# Side-chain replacements in an antibody Fv directed at a BC1872 family protein

The binder covers a surface of β-strands and adjoining loops on a BC1872 family protein from Brevibacillus fortis, where aromatic and aliphatic side chains lie beside charged groups and accessible backbone. All structures and binding effects described here are computed rather than measured, and they may be mistaken.

Target sequence: MTEKQIIETLATKGMEWELGRHAGELFWFEKGLLKTKEKDWNPLQNIADAWQVVEKIKEQTHFFVLSYAEDNEKYAWQADFDDVSVQKIGTGMTVQEAICNAALKVVTLTKR

Starting Fv: VH: EVKLEESGGGLVQPGGSMKLSCAASGFSVGDVLMDWVRQSPEKGLEWVAEIGPKQFDSAIHYAESVKGRFTVSRDDSKSSVYLQMNSLRAEDTGIYYCSGLGYRYWGQGTLVTVSA VL: QVVLTQSPGIMSASPGEKVTITCSASSSVDLMYWFQQKPGTSPKLWIYSASRLASGVPARFRGSGSGTSYSLTISRMEAEDAATYYCQQQGSDSETFGGGTKLEIK

Modelled complex:
């Protein structure tokens, strides 16, 4: 998945937001309520945006662990929203990447 | 309960003026993107104007066909949005709706007839 | 500005029949909405984000498409589905609606 596809999936399936337009610009809306400009929301790059994802997803899963390990060549961070399945652990070189990858697995592997 | 109610429509001559009101209840109009949409047999549904929530500077945007002739405003204390229509033309005839919350709520509409 | 062309303009369907209504855009769009309107009433949001059903919309409705070609499908026509359906896009210059498709029950 591309970075853009990840962000769009987390906005729509993770946050339950919809895309809309106001004053010539694209925005994310939550049930018709205007939340943020589409171009300004990036949980892969911005920790505040990633934390919105954490708050939303952990309401559903009732579990969230974030850990750091220095001895891994490919990633330093792990995030986990599900204490029963290791398949939903997200990893990354940044904390935002780990959060987004974990949340992406929750919304794509468990949603039917 | 969310409700929207338009008022102020009627008969007006070409070149005349008219002000429509949209009274809202069940939410704060300053927190919500609000739209004016009109409908006629000749042109169908036609977006007219929008006013954004205070959080996004209450930004106002108009359809090209009404720009310079129509003005949107909001009075939060009266829970109302207004559409001031000037230099009215026959093609402005139609039912005018206000809508909010991503088009999830619509008023019943108010008829504007521009005729000599 | 983007022009939306709906097809057909009018159609009839028997109960249980599959219905497809199309909306073609003069240039590529990402934001497609559908509205249902019955005589004497205001439009209702029916489908948003091309494929997501609004609250209270029966599961027999489906929205699909991307780019310049979008559709609304009813898997099995019911009498209550008789209405006019409008597509709408939100472009950088303005929002535009299609001309509508009047769906009648046989």
């Amino acid at each position: 998945m591309t970075e853009k596809q990840i962000i769009e999936t987390l906005a729509t399936k993770g946050m339950e937001w919809e895309l809309g337009r106001h004053a010539g610009e694209l925005f994310w809306f939550e049930k018709g309520l205007l939340k943020t400009k589409e171009k300004d929301w990036n949980p892969l790059q911005n920790i505040a945006d990633a934390w919105q994802v954490v708050e939303k997803i952990k309401e559903q899963t009732h579990f969230f662990v974030l850990s750091y390990a220095e001895d891994n060549e490919k990633y330093a961070w792990q995030a986990d929203f599900d204490d029963v399945s290791v398949q939903k652990i997200g990893t990354g070189m940044t904390v935002q990447e780990a959060i987004c990858n974990a949340a992406l697995k929750v919304v794509t592997l468990t949603k039917r | 309960e969310v409700k929207l109610e338009e008022s102020g429509g009627g008969l007006v001559q070409p070149g005349g003026s008219m002000k429509l009101s949209c009274a809202a209840s069940g939410f704060s109009v300053g927190d919500v993107l609000m739209d004016w949409v009109r409908q006629s047999p000749e042109k169908g549904l036609e977006w007219v104007a929008e006013i954004g929530p205070k959080q996004f500077d209450s930004a106002i945007h108009y359809a090209e066909s009404v720009k310079g002739r129509f003005t949107v405003s909001r009075d939060d204390s009266k829970s109302s949005v207004y559409l001031q229509m000037n230099s009215l033309r026959a093609e402005d005839t139609g039912i005018y709706y206000c809508s909010g919350l991503g088009y999830r709520y619509w008023g019943q509409g108010t008829l504007v007839t521009v005729s000599a | 500005q983007v022009v939306l062309t709906q097809s057909p303009g009018i159609m009839s369907a028997s109960p249980g029949e599959k219905v497809t209504i199309t909306c073609s855009a003069s240039s590529s769009v990402d934001l497609m909405y559908w509205f249902q309107q019955k005589p004497g009433t205001s439009p209702k949001l029916w489908i948003y984000s091309a494929s997501r059903l609004a609250s209270g919309v029966p599961a027999r409705f489906r929205g699909s498409g991307s780019g310049t070609s979008y559709s609304l499908t009813i898997s099995r026509m019911e009498a209550e589905d008789a209405a006019t359906y409008y597509c709408q896009q939100q472009g950088s210059d303005s929002e535009t609606f299609g001309g509508g498709t009047k769906l009648e029950i046989k």

Numbering is sequential along each chain and follows no antibody scheme. Binder residues are marked VH or VL, and unmarked residues belong to the target.

In the starting model, VH Leu33, VH Pro53 and VH Phe56 cover a patch formed by His22, Phe27, Phe29, Leu34 and Lys35. VH Glu50 hydrogen-bonds to His22, VH Arg104 pairs with Glu18, and VL lies along the stretch from Trp17 to Arg21. Each candidate is made from the running best, initially this design, and compared with it.

## 1. VH Gly52→Ala

The predicted affinity of the VH Gly52→Ala variant is far lower than that of the running best. The glycine, in CDR-H2, only grazes His22, and with alanine the Fv cannot be placed reliably on the target. Glycine may be needed for a tight space or an unusual backbone conformation, although the contacts establish neither. The replacement is dropped.

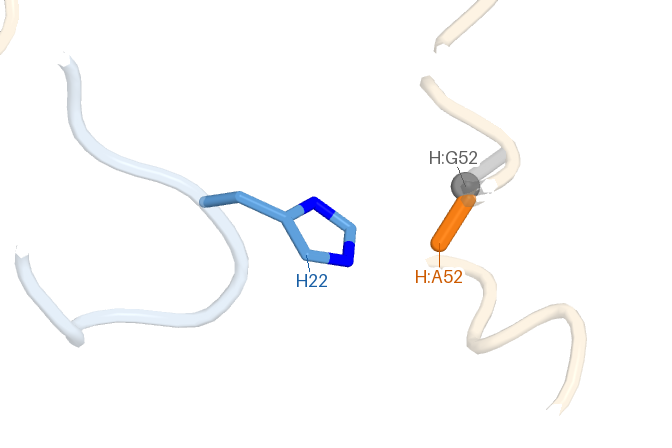
VH Gly52→Ala beside target His22, with the old side chain in gray, the new one in orange and the target in blue. Only one of the repeated predictions is pictured each time, with dashes for its possible hydrogen bonds; the discussion ignores those that don't recur across predictions.

## 2. VH Arg104→Lys and VL Ser92→Glu

With VH Arg104→Lys and VL Ser92→Glu, the Fv is expected to rank far below the running best as a binder. The CDR-H3 arginine forms a salt bridge with Glu18 and rests against Lys31, while the CDR-L3 serine has only marginal contact with Arg21 and Gly24.

The candidate has no dependable bound model. Lysine keeps the charge but lacks arginine's flat, hydrogen-bonding guanidinium group, and glutamate adds bulk and charge. Either could be responsible, and neither is kept.

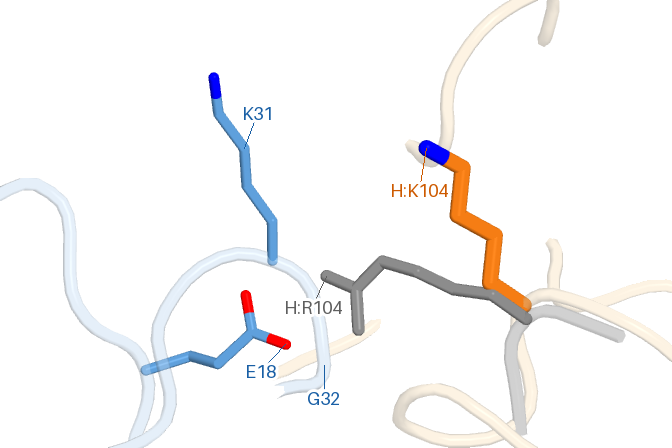
VH Arg104→Lys with target Glu18, Lys31 and Gly32.

## 3. VH Arg104→Leu

VH Arg104→Leu is predicted to render the Fv less potent at binding the target. Leucine offers nonpolar surface but cannot reproduce the salt bridge to Glu18, and the variant's binding geometry is uncertain. This single replacement suggests that the arginine is useful, plausibly through its charge and reach. The starting design remains the running best.

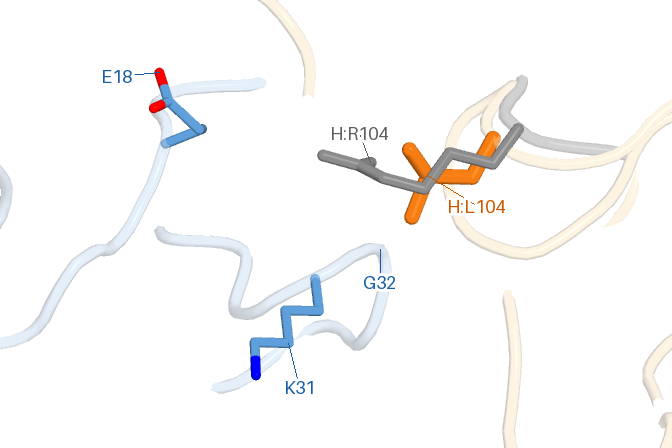
VH Arg104→Leu with target Glu18, Lys31 and Gly32.

## 4. VL Glu95→Arg

The VL Glu95→Arg variant's computed affinity is higher than that of the running best. The CDR-L3 glutamate scarcely reaches Arg21, whereas the new arginine hydrogen-bonds to that residue's backbone.

Charge alone would favor glutamate near a target arginine, but this glutamate forms no salt bridge. A longer side chain that donates a hydrogen bond to the main chain appears to be more useful here. The replacement is carried forward.

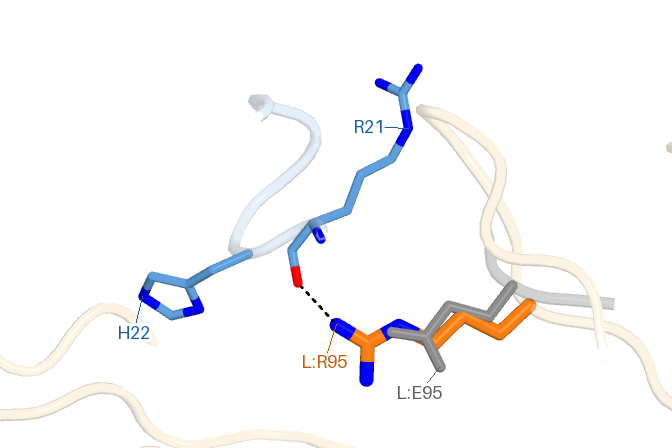
VL Glu95→Arg with target Arg21 and His22.

## 5. VL Leu31→Arg

With VL Leu31→Arg, the Fv ranks below the running best in predicted binding. The CDR-L1 leucine lies across Leu19, Gly20, Arg21 and Leu26, and arginine retains only the contact with Leu19. The hydrogen bond from the backbone of VL Gln90 to Arg21 also disappears.

VH Phe56 now reaches Thr36 and VL Tyr33 bonds to Glu18, but these gains apparently fail to compensate. A compact nonpolar group probably suits this surface better than a flexible cation close to Arg21. Leucine stays.

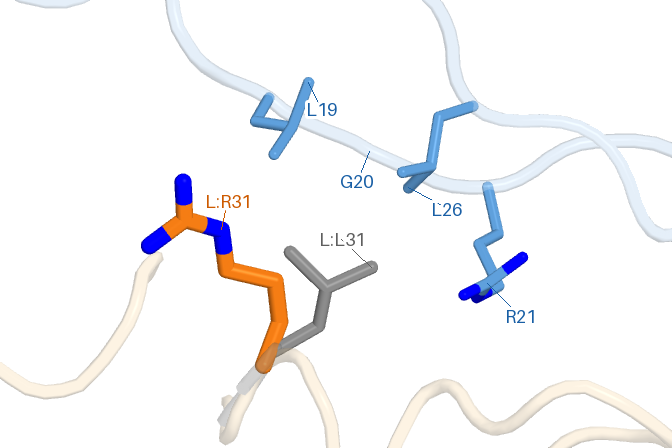
VL Leu31→Arg with target Leu19, Gly20, Arg21 and Leu26.

## 6. VH Asp31→Asn

VH Asp31→Asn is predicted to leave the Fv about as potent at binding as the running best. At this CDR-H1 position, both residues merely brush target Leu33. Removing the charge while preserving the shape seems to matter little at the rim of the interface. The running best is unchanged.

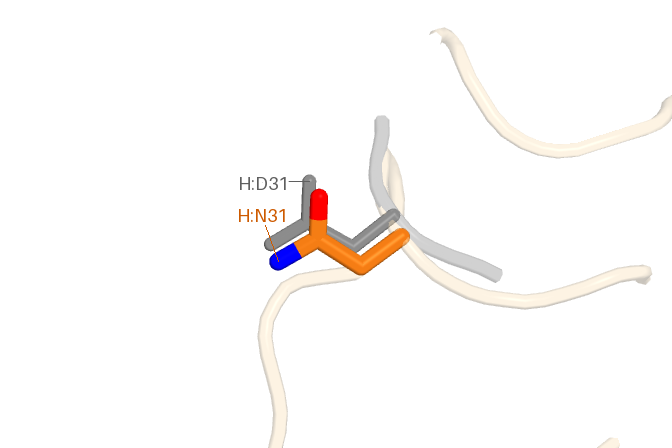
VH Asp31→Asn, with no target residue near enough to be drawn.

## 7. VL Leu31→Asp and VL Arg52→Val

The modelled affinity of the variant carrying VL Leu31→Asp and VL Arg52→Val is lower than that of the running best. Aspartate reduces the leucine's broad packing to a slight contact with Leu19. In CDR-L2, valine gives up the arginine's hydrogen bond to the Trp17 backbone and finds no lasting partner.

Elsewhere, VH Phe56 loses Lys35, while VH Leu33 meets Leu34, VL Asp30 meets Leu26 and VL Tyr33 bonds to Glu18. Lost leucine packing would agree with candidate 5, but the two replacements are not separated here. Both are discarded.

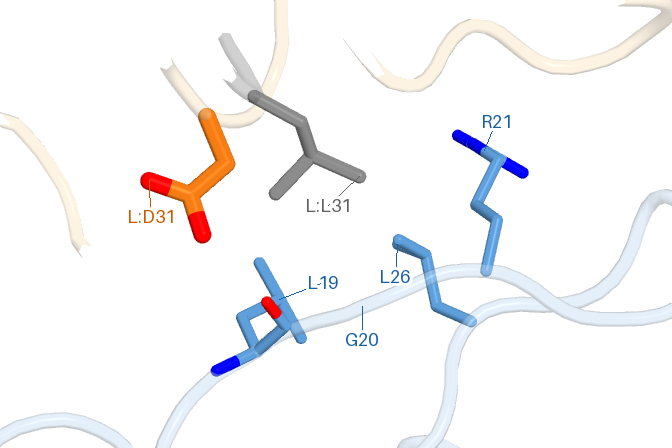
VL Leu31→Asp with target Leu19, Gly20, Arg21 and Leu26.

## 8. VH Asp31→His

With VH Asp31→His, the Fv is expected to rank alongside the running best as a binder. The imidazole ring, like aspartate and asparagine, makes only glancing contact with target Leu33. This supports the view that these polar side chains contribute little here. Aspartate is retained.

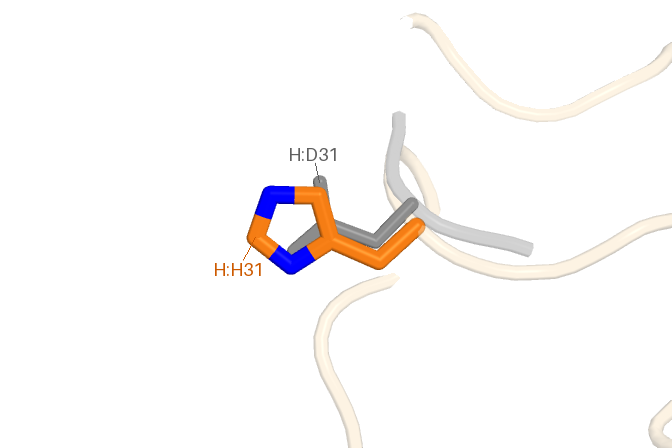
VH Asp31→His, with no target residue within drawing range.

## 9. VH Gln55→Phe and VL Gln90→His

Together, VH Gln55→Phe and VL Gln90→His render the Fv neither clearly more nor clearly less potent in predicted binding. The CDR-H2 glutamine skims Leu34 and Lys35, and phenylalanine only skims Lys35, so its ring finds little to cover.

In CDR-L3, histidine keeps the hydrogen bond from its own backbone to Arg21, but exchanges glutamine's bond to the Arg21 backbone for packing against that residue. VL Arg95 also loses its bond to that backbone. Gains and losses may cancel, and neither replacement is adopted.

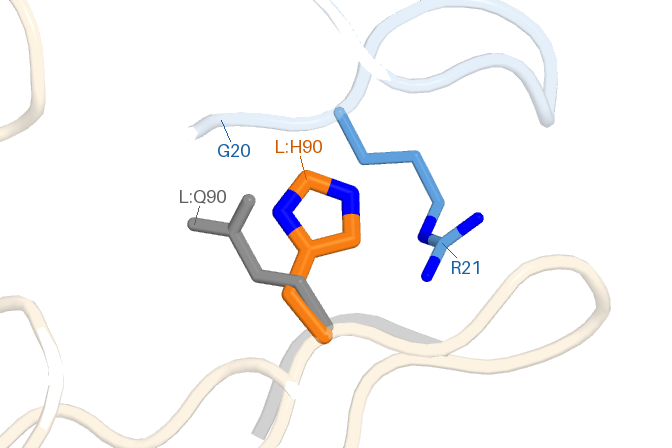
VL Gln90→His with target Gly20 and Arg21.

## 10. VH Gly102→His and VL Gln90→Asp

The predicted affinity of the variant with VH Gly102→His and VL Gln90→Asp is far higher than that of the running best. Where the CDR-H3 glycine hardly meets Gly32, histidine lies against both Phe29 and Gly32. The neighboring VH Leu101 and VH Arg104 also settle onto Gly32.

The new aspartate keeps its main-chain hydrogen bond to Arg21 and trades glutamine's bond to the target backbone for packing and a salt bridge with Arg21. The backbone of VL Gly91 now bonds to Arg21 as well. Fuller packing and charge pairing are both plausible contributors, though their shares are unknown. Both replacements are carried forward, joining VL Arg95.

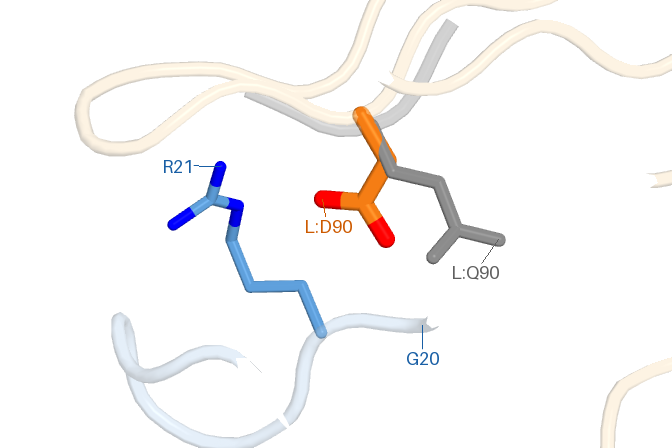
VL Gln90→Asp with target Gly20 and Arg21.

## 11. VL Arg52→Phe

With VL Arg52→Phe, the Fv ranks about level with the running best in computed binding. The arginine, which bonds to the Trp17 backbone in earlier models, has only a faint contact with Trp17 in the current one. Phenylalanine makes no persistent contact, but there is apparently little left to lose. The replacement is not kept.

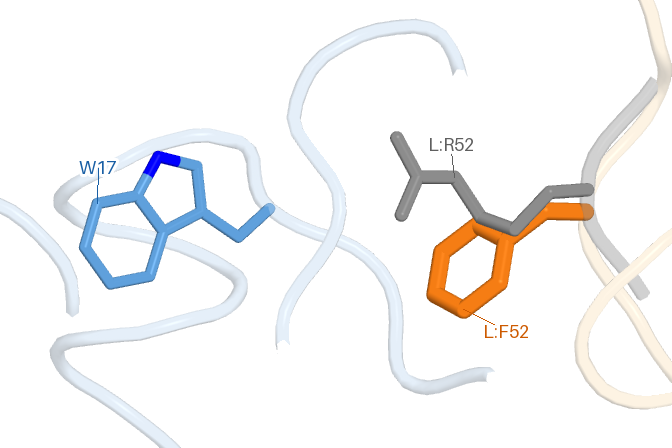
VL Arg52→Phe with target Trp17.

## 12. VH Asp31→Phe and VH Leu33→Phe

VH Asp31→Phe with VH Leu33→Phe is predicted to render the Fv far less potent at binding. VH Phe31 remains peripheral, brushing target Leu34 instead of target Leu33. VH Leu33 fits against His22, Phe29 and Leu34, and its larger successor keeps His22 and Phe29 but exchanges Leu34 for Phe27.

The changes spread well beyond CDR-H1. VH Glu50 loses its bond to the Ala23 backbone, VH Phe56 shifts from Lys35 to Lys37, and VL Asp90 loses its salt bridge, although VH His102 gains a bond to Glu18. The ring at VH position 33 may wedge the Fv out of register, but neither replacement is tested alone. Both are dropped.

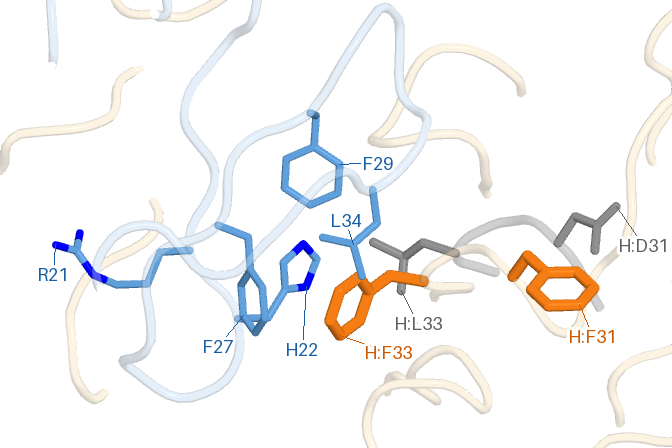
VH Leu33→Phe and VH Asp31→Phe with target Arg21, His22, Phe27, Phe29 and Leu34.

## 13. VL Asp90→Ile

The VL Asp90→Ile variant's expected affinity is lower than that of the running best. Isoleucine preserves the main-chain hydrogen bond and packing with Arg21 but cannot form the salt bridge. VL Arg95 also loses its bond to the Arg21 backbone, while VH His102 gains one to Glu18. The comparison suggests that the carboxylate supplies something that nonpolar contact cannot. Aspartate stays.

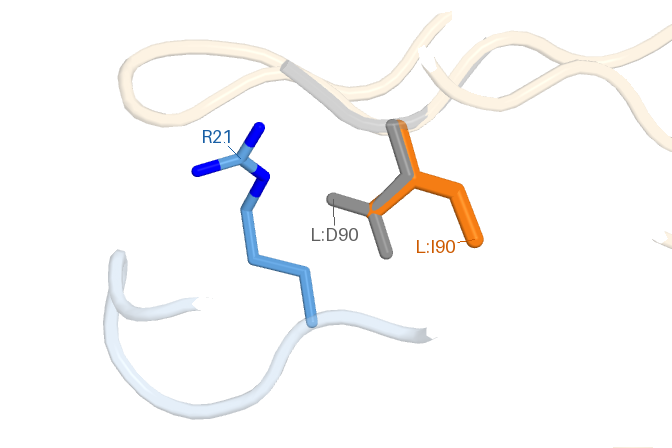
VL Asp90→Ile with target Arg21.

## 14. VH Ile51→Thr

With VH Ile51→Thr, the Fv is predicted to rank alongside the running best as a binder. Both β-branched residues make minimal contact with His22 from CDR-H2, which may explain why a smaller, more polar side chain has little effect. Isoleucine is retained.

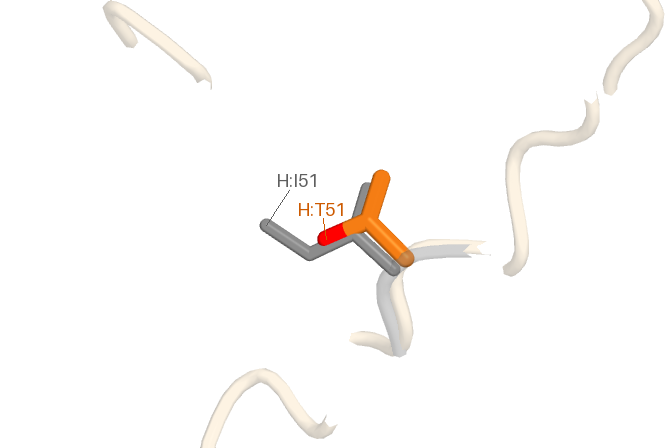
VH Ile51→Thr, with no target residue close enough to appear.

## 15. VL Asp90→Gln and VL Arg95→Glu

VL Asp90→Gln and VL Arg95→Glu, which both restore starting residues, are predicted to render the Fv far less potent at binding. Glutamine recovers its bond to the Arg21 backbone at the expense of the salt bridge, and glutamate loses the arginine's hydrogen bond without making a stable contact of its own. VL Gly91 also releases Arg21, although VL Tyr33 gains a bond to the Leu19 backbone.

Because VH His102 is still present, it appears insufficient to sustain the running best's predicted affinity without the VL network around Arg21. Neither reversion is kept.

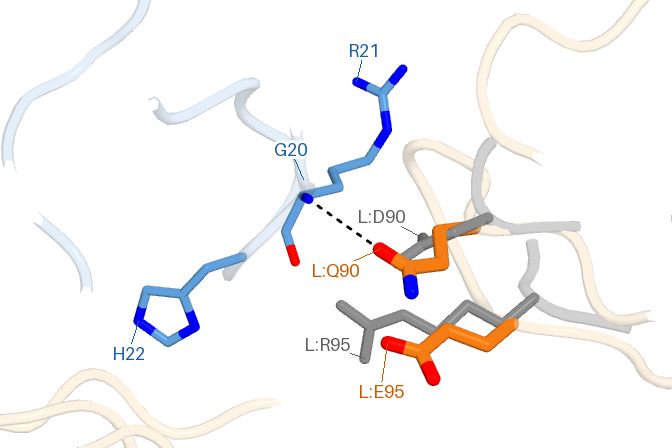
VL Asp90→Gln and VL Arg95→Glu with target Gly20, Arg21 and His22.

## Final design and target preferences

The best design overall is candidate 10, which carries VH Gly102→His, VL Gln90→Asp and VL Glu95→Arg. Its predicted binding is far better than that of the starting Fv, and its interface is modelled with confidence.

Final Fv: VH: EVKLEESGGGLVQPGGSMKLSCAASGFSVGDVLMDWVRQSPEKGLEWVAEIGPKQFDSAIHYAESVKGRFTVSRDDSKSSVYLQMNSLRAEDTGIYYCSGLHYRYWGQGTLVTVSA VL: QVVLTQSPGIMSASPGEKVTITCSASSSVDLMYWFQQKPGTSPKLWIYSASRLASGVPARFRGSGSGTSYSLTISRMEAEDAATYYCQQDGSDSRTFGGGTKLEIK

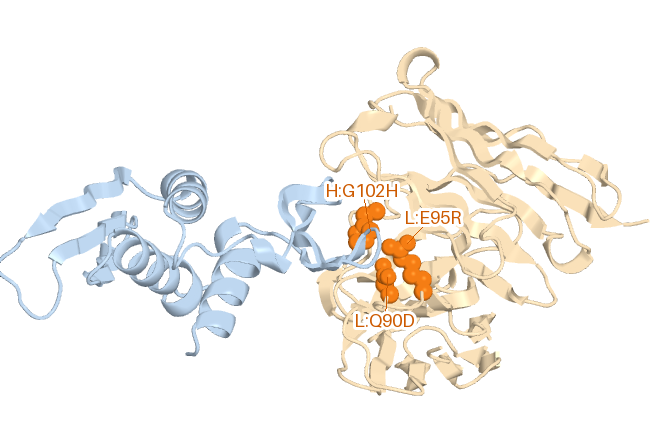
The final complex, with the target in pale blue, the binder in pale orange and the side chains that differ from the start as orange spheres.

The predictions favor a binder that engages both the charge and the backbone of Arg21. In the final model, VL Asp90 and VL Asp30 form salt bridges with it, the main chain at VL positions 90 and 91 hydrogen-bonds to it, and the long side chain of VL Arg95 reaches its backbone. Nearby, they favor nonpolar VL Leu31 against Leu19, Gly20 and Arg21, and arginine at VH position 104 opposite Glu18.

Over the hydrophobic patch, the favored design places medium-sized VH Leu33 against His22, Phe29 and Leu34, with the ring of VH His102 on Phe29 and Gly32. VH Pro53, VH Phe56 and VH Leu101 extend this cover and VH Glu50 holds His22, although no candidate tests these four residues.

The predictions disfavor charged residues at VL position 31, isoleucine in place of VL Asp90, loss of VH Arg104, even an added methyl group at VH Gly52, and paired phenylalanines at VH positions 31 and 33. Polar exchanges at VH positions 31 and 51 and phenylalanine at VL position 52 are tolerated, but offer no predicted gain.